Interviewer: The target is the bacterial phosphocarrier protein HPr: MLVEKFVIQNKTGLHARPASLFVKKASSFKCSIKIKKDETEVDAKSMLSVLTLGAGQGTTITITTDGEDEKEAMQELLNLLQEIKE

The starting minibinder is: SVRRELIRKVRELLRKVRSINPEKMSDEEARKIAEEVLDIVLDIMEELDDDDPLFKAFDEMLDQIREIKPSEGSPKIYLRKIEPLRDVLEEYEQ

Folding the sequences together gives this model.
């Protein structure tokens, strides 16, 4: 199990297209992936949950990956979050 | 063609929206349909201009969904925000 924090930097945060990219990437991995904002933790593979989490610019989120491909999942998700410019 | 692929996505989305029957669905079925609808909506929006009436209808629906807190209840609440898309999609398909 890996746990990492990330401060959302892009203007729209995890809304619309950024959320879609994140969820699709998370869904490509076999491990369990959770994303947490404040007291709310949701399945990162659920578009509905990620969209309603409301993680905007400047928000600190916590990503948890747990399973066989947990290292690859964490690396790819953090890389994606850093590369989103919208 | 790009237009034919867009129309296929609109038809798939409309079929799913027409299948919504909250009185005959479990909460798990409602959540599953809502997830599938959102995936298709976002795919279609990538192909539309921001000033397209369909884009605006999707964007408004997404804003309404975003306002519902994850802890606030039945997945069927999401379906109430999705159902109005039926008329817009039927008009667009014509």
């Amino acid at each position: 199990m890996l746990v990492e924090k990330f401060v959302i930097q892009n203007k729209t945060g995890l809304h619309a297209r950024p959320a879609s990219l994140f969820v699709k990437k998370a869904s490509s991995f076999k491990c369990s992936i959770k994303i947490k904002k404040d007291e709310t933790e949701v399945d990162a593979k659920s578009m509905l949950s990620v969209l309603t989490l409301g993680a905007g610019q400047g928000t600190t989120i916590t990503i948890t990956t747990d399973g066989e491909d947990e290292k690859e999942a964490m690396q790819e998700l953090l890389n994606l979050l850093q590369e989103i410019k919208e | 063609s790009v237009r034919r692929e867009l129309i296929r996505k609109v038809r798939e989305l409309l079929r799913k929206v027409r299948s919504i029957n909250p009185e005959k669905m479990s909460d798990e079925e409602a959540r599953k349909i809502a997830e599938e609808v959102l995936d298709i909506v976002l795919d279609i929006m990538e192909e539309l201009d921001d000033d397209d009436p369909l884009f605006k209808a999707f964007d408004e629906m997404l804003d309404q969904i975003r306002e519902i807190k994850p802890s606030e209840g039945s997945p069927k609440i999401y379906l109430r925000k999705i159902e109005p898309l039926r008329d817009v999609l039927e008009e667009y398909e014509q």

Designer: Every structure and every effect on binding here is predicted by computer, not measured.

Interviewer: What is your verdict on E to Q at binder position 35: a help, a hindrance, or neither?

Designer: A large predicted hindrance. E35, in helix 2, hydrogen-bonds to the target's S46 and the backbone of M47 and L48. With glutamine, no reliable complex emerges, which suggests those groups want a charged acceptor. The starting design stays as the template.

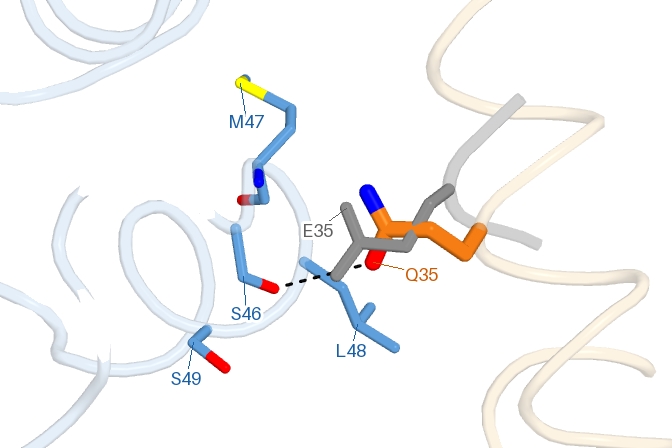
E to Q at position 35 beside target S46, M47, L48 and S49, with the old side chain gray, the new orange and the target blue. Dashes in these pictures mark polar contacts in a single prediction; some don't hold up in repeat predictions, and the text doesn't count them.

Interviewer: Tell me whether E to D at position 46 affects binding.

Designer: It doesn't appear to in the prediction. This helix 2 residue stops packing against the target's R17 but keeps its salt bridge there, which may be enough. The template keeps E46.

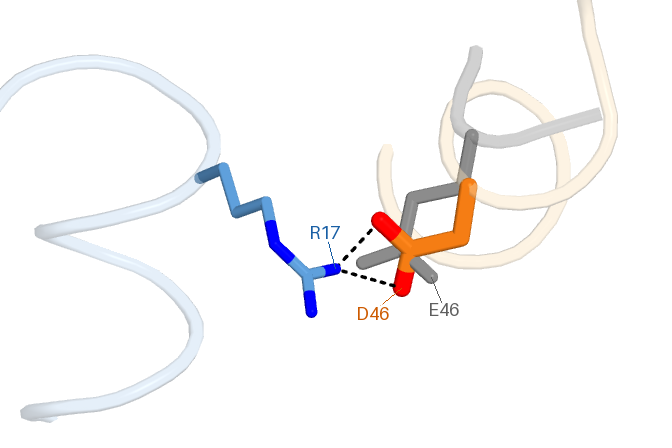
E to D at position 46, with target R17.

Interviewer: Would E to W at position 35, with R to M at 66, tighten or loosen the grip?

Designer: Loosen it greatly, the model predicts, with no dependable pose. Tryptophan cannot accept E35's hydrogen bonds, and R66, in helix 3, had rested against the target's H15. Losing E35 could suffice, but the mutations aren't separated.

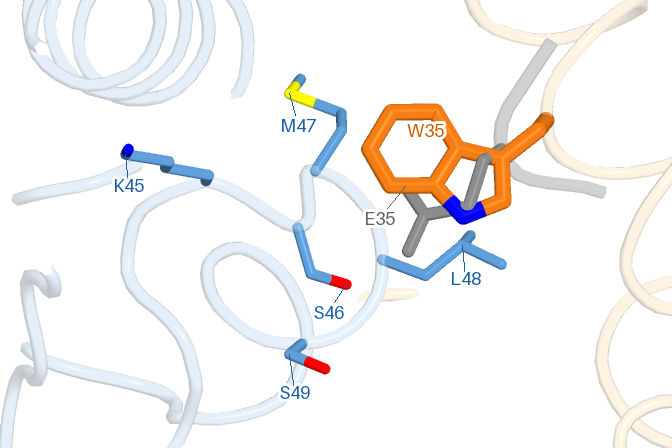
E to W at position 35, with target K45 through S49.

Interviewer: Does E to M at position 35 alone leave binding unchanged?

Designer: No, predicted binding drops sharply, and the placement is again uncertain. Methionine is long and flexible like glutamate, but lacks the carboxylate that met target S46 and the adjoining backbone.

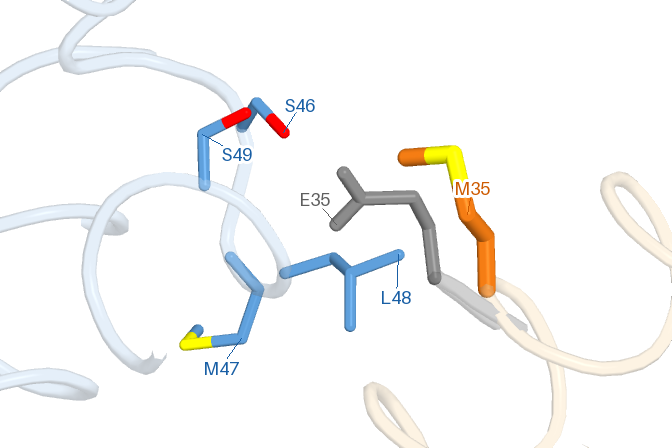
E to M at position 35, with target S46 through S49.

Interviewer: Is R to G at position 66 a help, a hindrance, or neither?

Designer: A predicted help, and this becomes the template. Arginine lay against target H15, whereas glycine only grazes H15 and L51. Binder R31 now reaches target L48 and hydrogen-bonds to S49, and binder L42 meets target K24, though E35 gives up its backbone bonds. Removing the long side chain may let the binder settle differently.

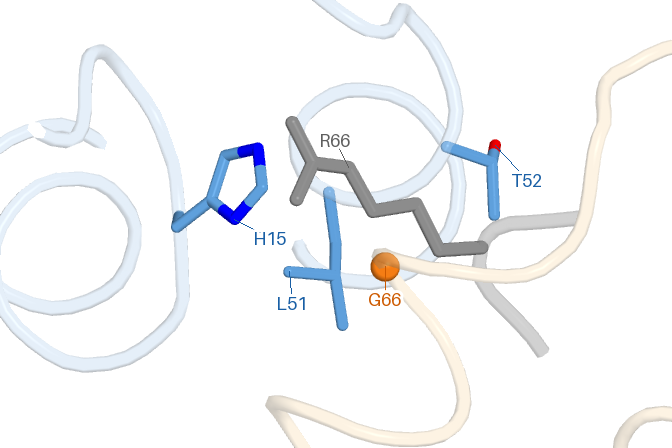
R to G at position 66, with target H15, L51 and T52.

Interviewer: Tell me whether S to A at position 74 matters.

Designer: It seems to: predicted binding weakens, so serine stays. Neither residue at this binder loop position holds any lasting contact with the target, so the contacts don't explain it.

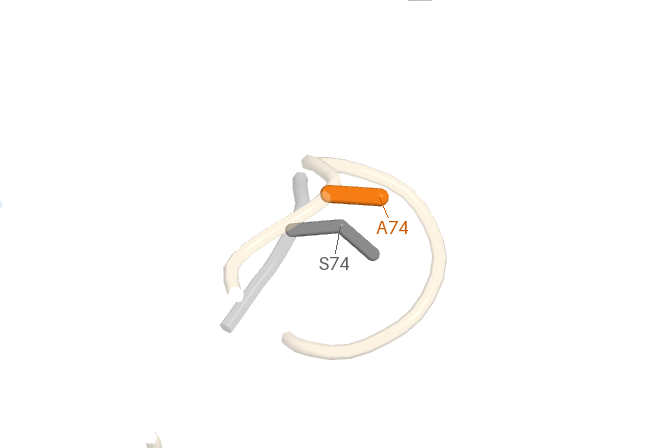
S to A at position 74, with no target residue close enough to draw.

Interviewer: Would L to Y at position 38, with L to A at 42, tighten or loosen the grip?

Designer: Loosen it, by prediction. In helix 2, L38 covered target M47 and L48, while L42 spanned S20, V23, K24 and M47. Tyrosine keeps only L48, alanine only M47, and binder R31 loses its contacts. Thinner hydrophobic packing is the likely cost, though neither mutation can be singled out.

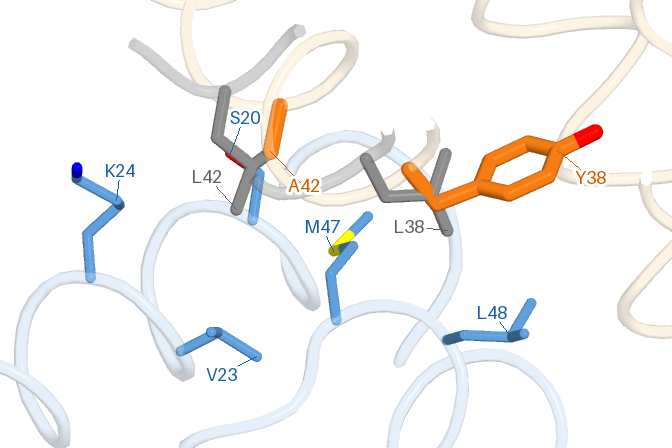
L to Y at position 38 and L to A at 42, with target S20, V23, K24, M47 and L48.

Interviewer: Does E to Q at position 46 leave binding unchanged?

Designer: No, computed binding goes down. In this template E46 packs against target K24 and forms a salt bridge with it. Neutral glutamine keeps no stable contact, so the charge seems to matter.

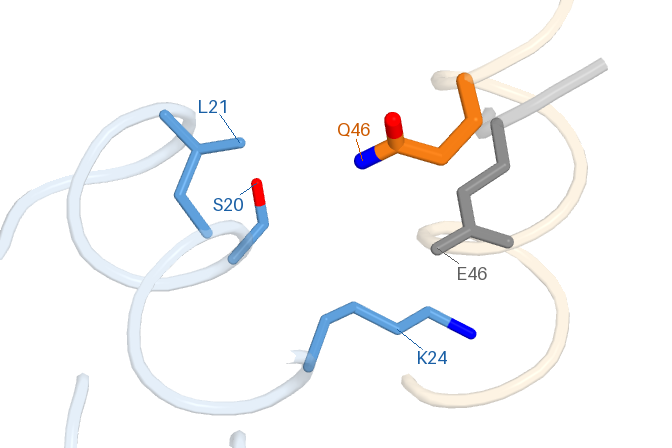
E to Q at position 46, with target S20, L21 and K24.

Interviewer: Your verdict on E to N at position 46, with F to Y at 55?

Designer: A predicted hindrance. Asparagine loses the bridge to target K24 and merely brushes the surface. In helix 3, tyrosine keeps F55's packing on target R17 and adds a hydrogen bond. Binder E35 regains its backbone bonds, but binder L62 leaves target M47. The lost charge fits the previous round, although the pair can't be untangled.

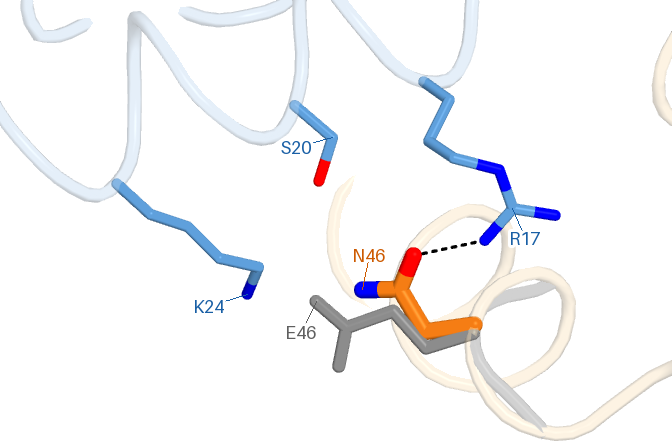
E to N at position 46, with target R17, S20 and K24 and the old binder laid onto the new pose.

Interviewer: Tell me whether Y to R at position 78 affects binding.

Designer: It seems to: predicted binding weakens greatly, leaving no trustworthy pose. Y78, in helix 4, lies against target L48 and T52. A charged, flexible side chain probably suits that largely nonpolar surface poorly.

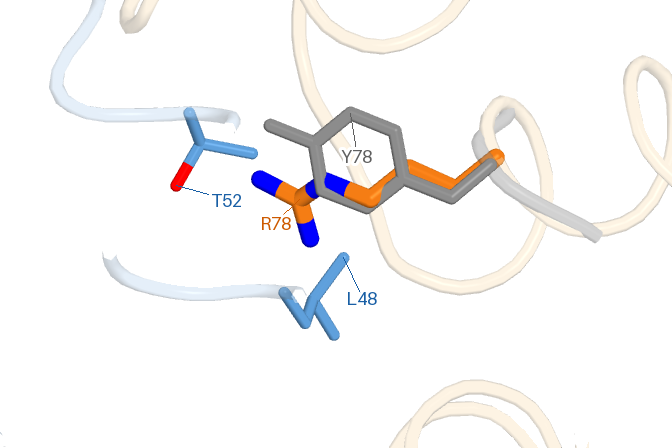
Y to R at position 78, with target L48 and T52.

Interviewer: Would L to V at position 38 tighten or loosen the grip?

Designer: Loosen it a lot, in the model. Valine still touches target M47 but no longer L48. Binder R31 also slips off L48, and binder L42 and E46 stop packing on target K24. One carbon less apparently unsettles much of helix 2's fit.

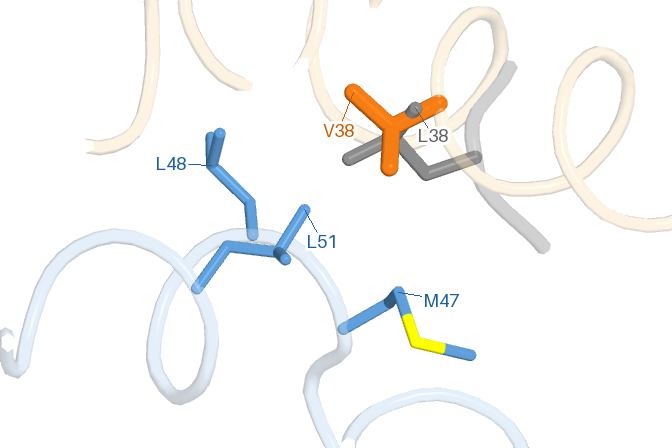
L to V at position 38, with target M47, L48 and L51.

Interviewer: Does E to Y at position 35, with D to W at 43, leave binding unchanged?

Designer: No, predicted binding falls steeply, with no credible placement. The pair removes two helix 2 carboxylates: E35's, bonded to target S46, and D43's, bridged to target K24. Given the earlier results at 35, I can't judge D43's own importance.

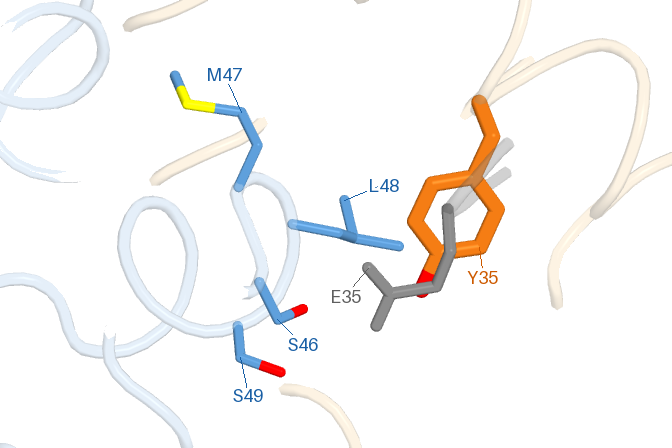
E to Y at position 35, with target S46 through S49.

Interviewer: Is Y to W at position 78 a help, a hindrance, or neither?

Designer: Neither, really, as predicted. Tryptophan covers target L48 and T52 just as tyrosine does, so either ring seems to serve. The template keeps Y78.

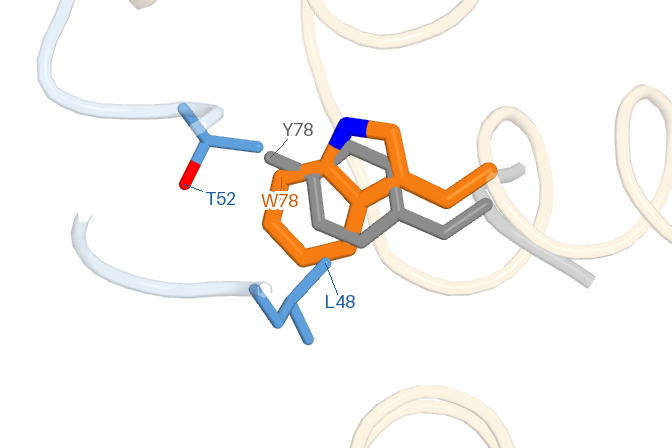
Y to W at position 78, with target L48 and T52.

Interviewer: Tell me whether F to Q at position 55 affects binding.

Designer: It seems to: predicted binding improves, and the template takes Q55. Both residues pack against target R17, so the contacts offer no clear reason. A flexible polar side chain may simply suit that charged neighbor.

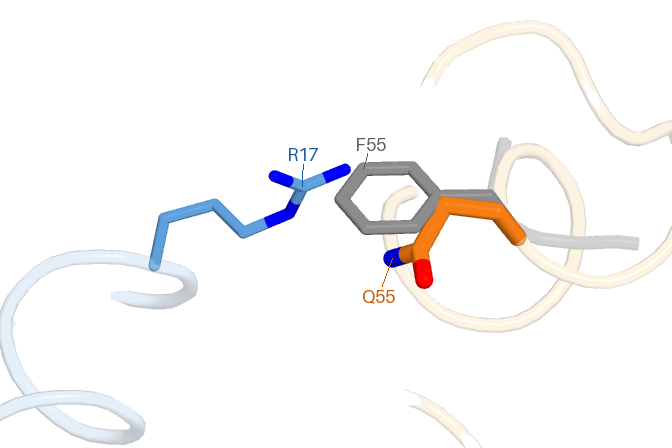
F to Q at position 55, with target R17.

Interviewer: On this template, would E to D at position 46 tighten or loosen the grip?

Designer: Neither, likely, going by the prediction. Here glutamate packs against target K24, while aspartate forms a salt bridge with it. Both acids seem acceptable, and E46 stays.

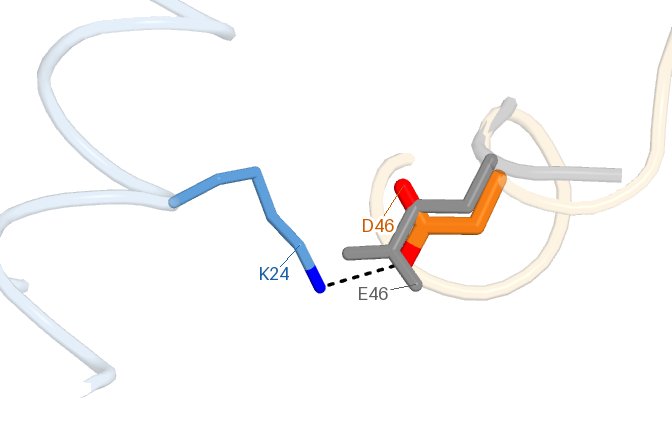
E to D at position 46, with target K24.

Interviewer: Does V to E at position 2, with D to L at 59, leave binding unchanged?

Designer: No, predicted binding goes up, and both enter the template. Position 2, in helix 1, has no persistent target contact either way. In helix 3, D59's salt bridge with target R17 gives way to leucine packing against it. Arginine's hydrocarbon stem can welcome a nonpolar partner, but neither mutation is tested alone.

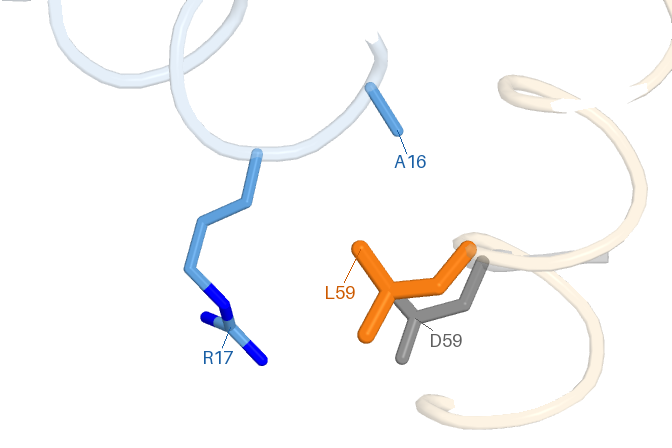
D to L at position 59, with target A16 and R17.

Interviewer: Your verdict on Y to Q at position 78?

Designer: A predicted hindrance, so tyrosine stays. Glutamine keeps target L48 but loses T52, and binder R31 comes away from L48. A broad ring seems needed to span both.

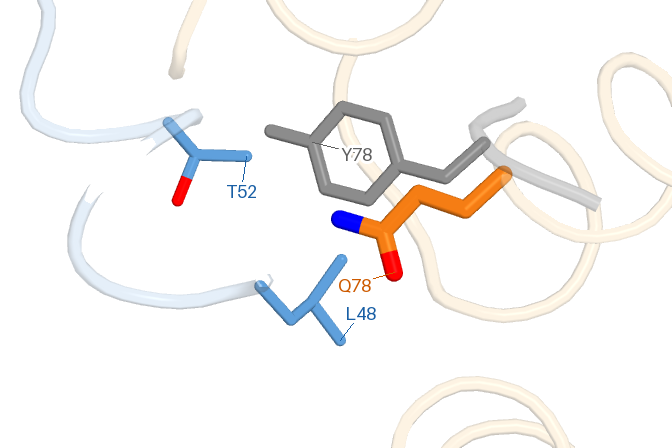
Y to Q at position 78, with target L48 and T52.

Interviewer: Which design comes out best overall?

Designer: The template carrying V to E at position 2, F to Q at 55, D to L at 59 and R to G at 66. It is predicted to bind far better than the start, with a confidently modelled interface: SERRELIRKVRELLRKVRSINPEKMSDEEARKIAEEVLDIVLDIMEELDDDDPLQKAFLEMLDQIGEIKPSEGSPKIYLRKIEPLRDVLEEYEQ

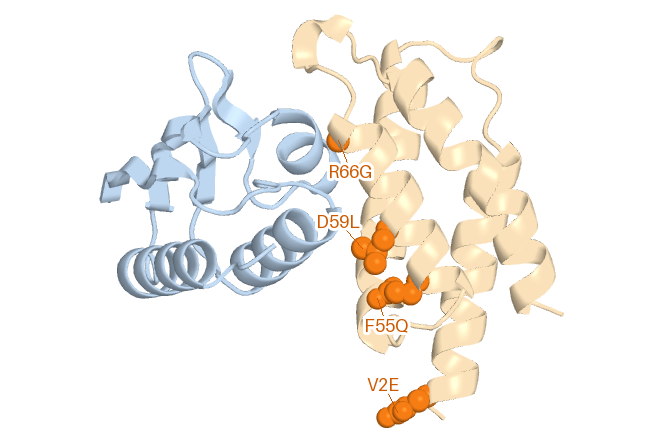
The whole final complex, with the target pale blue, the binder pale orange and side chains that differ from the start as orange spheres.

Interviewer: What does this target want from a binder?

Designer: The predictions favor hydrophobic cover around target M47, L48, L51 and T52, supplied by binder L38, L42, L62, I65 and an aromatic ring at 78. Polar contacts flank it: binder E35 to target S46, binder R31 to target S49, and binder D43 and an acid at 46 to target K24. They also favor glycine over arginine at 66 and glutamine over phenylalanine at 55. Against target R17, the best design packs L59 and forms a salt bridge from D50, though leucine's own contribution is uncertain.

They argue against replacing E35, even with glutamine, shortening L38, neutralizing position 46, or putting arginine or glutamine at 78. Binder S74 is also best kept, despite lying outside the interface.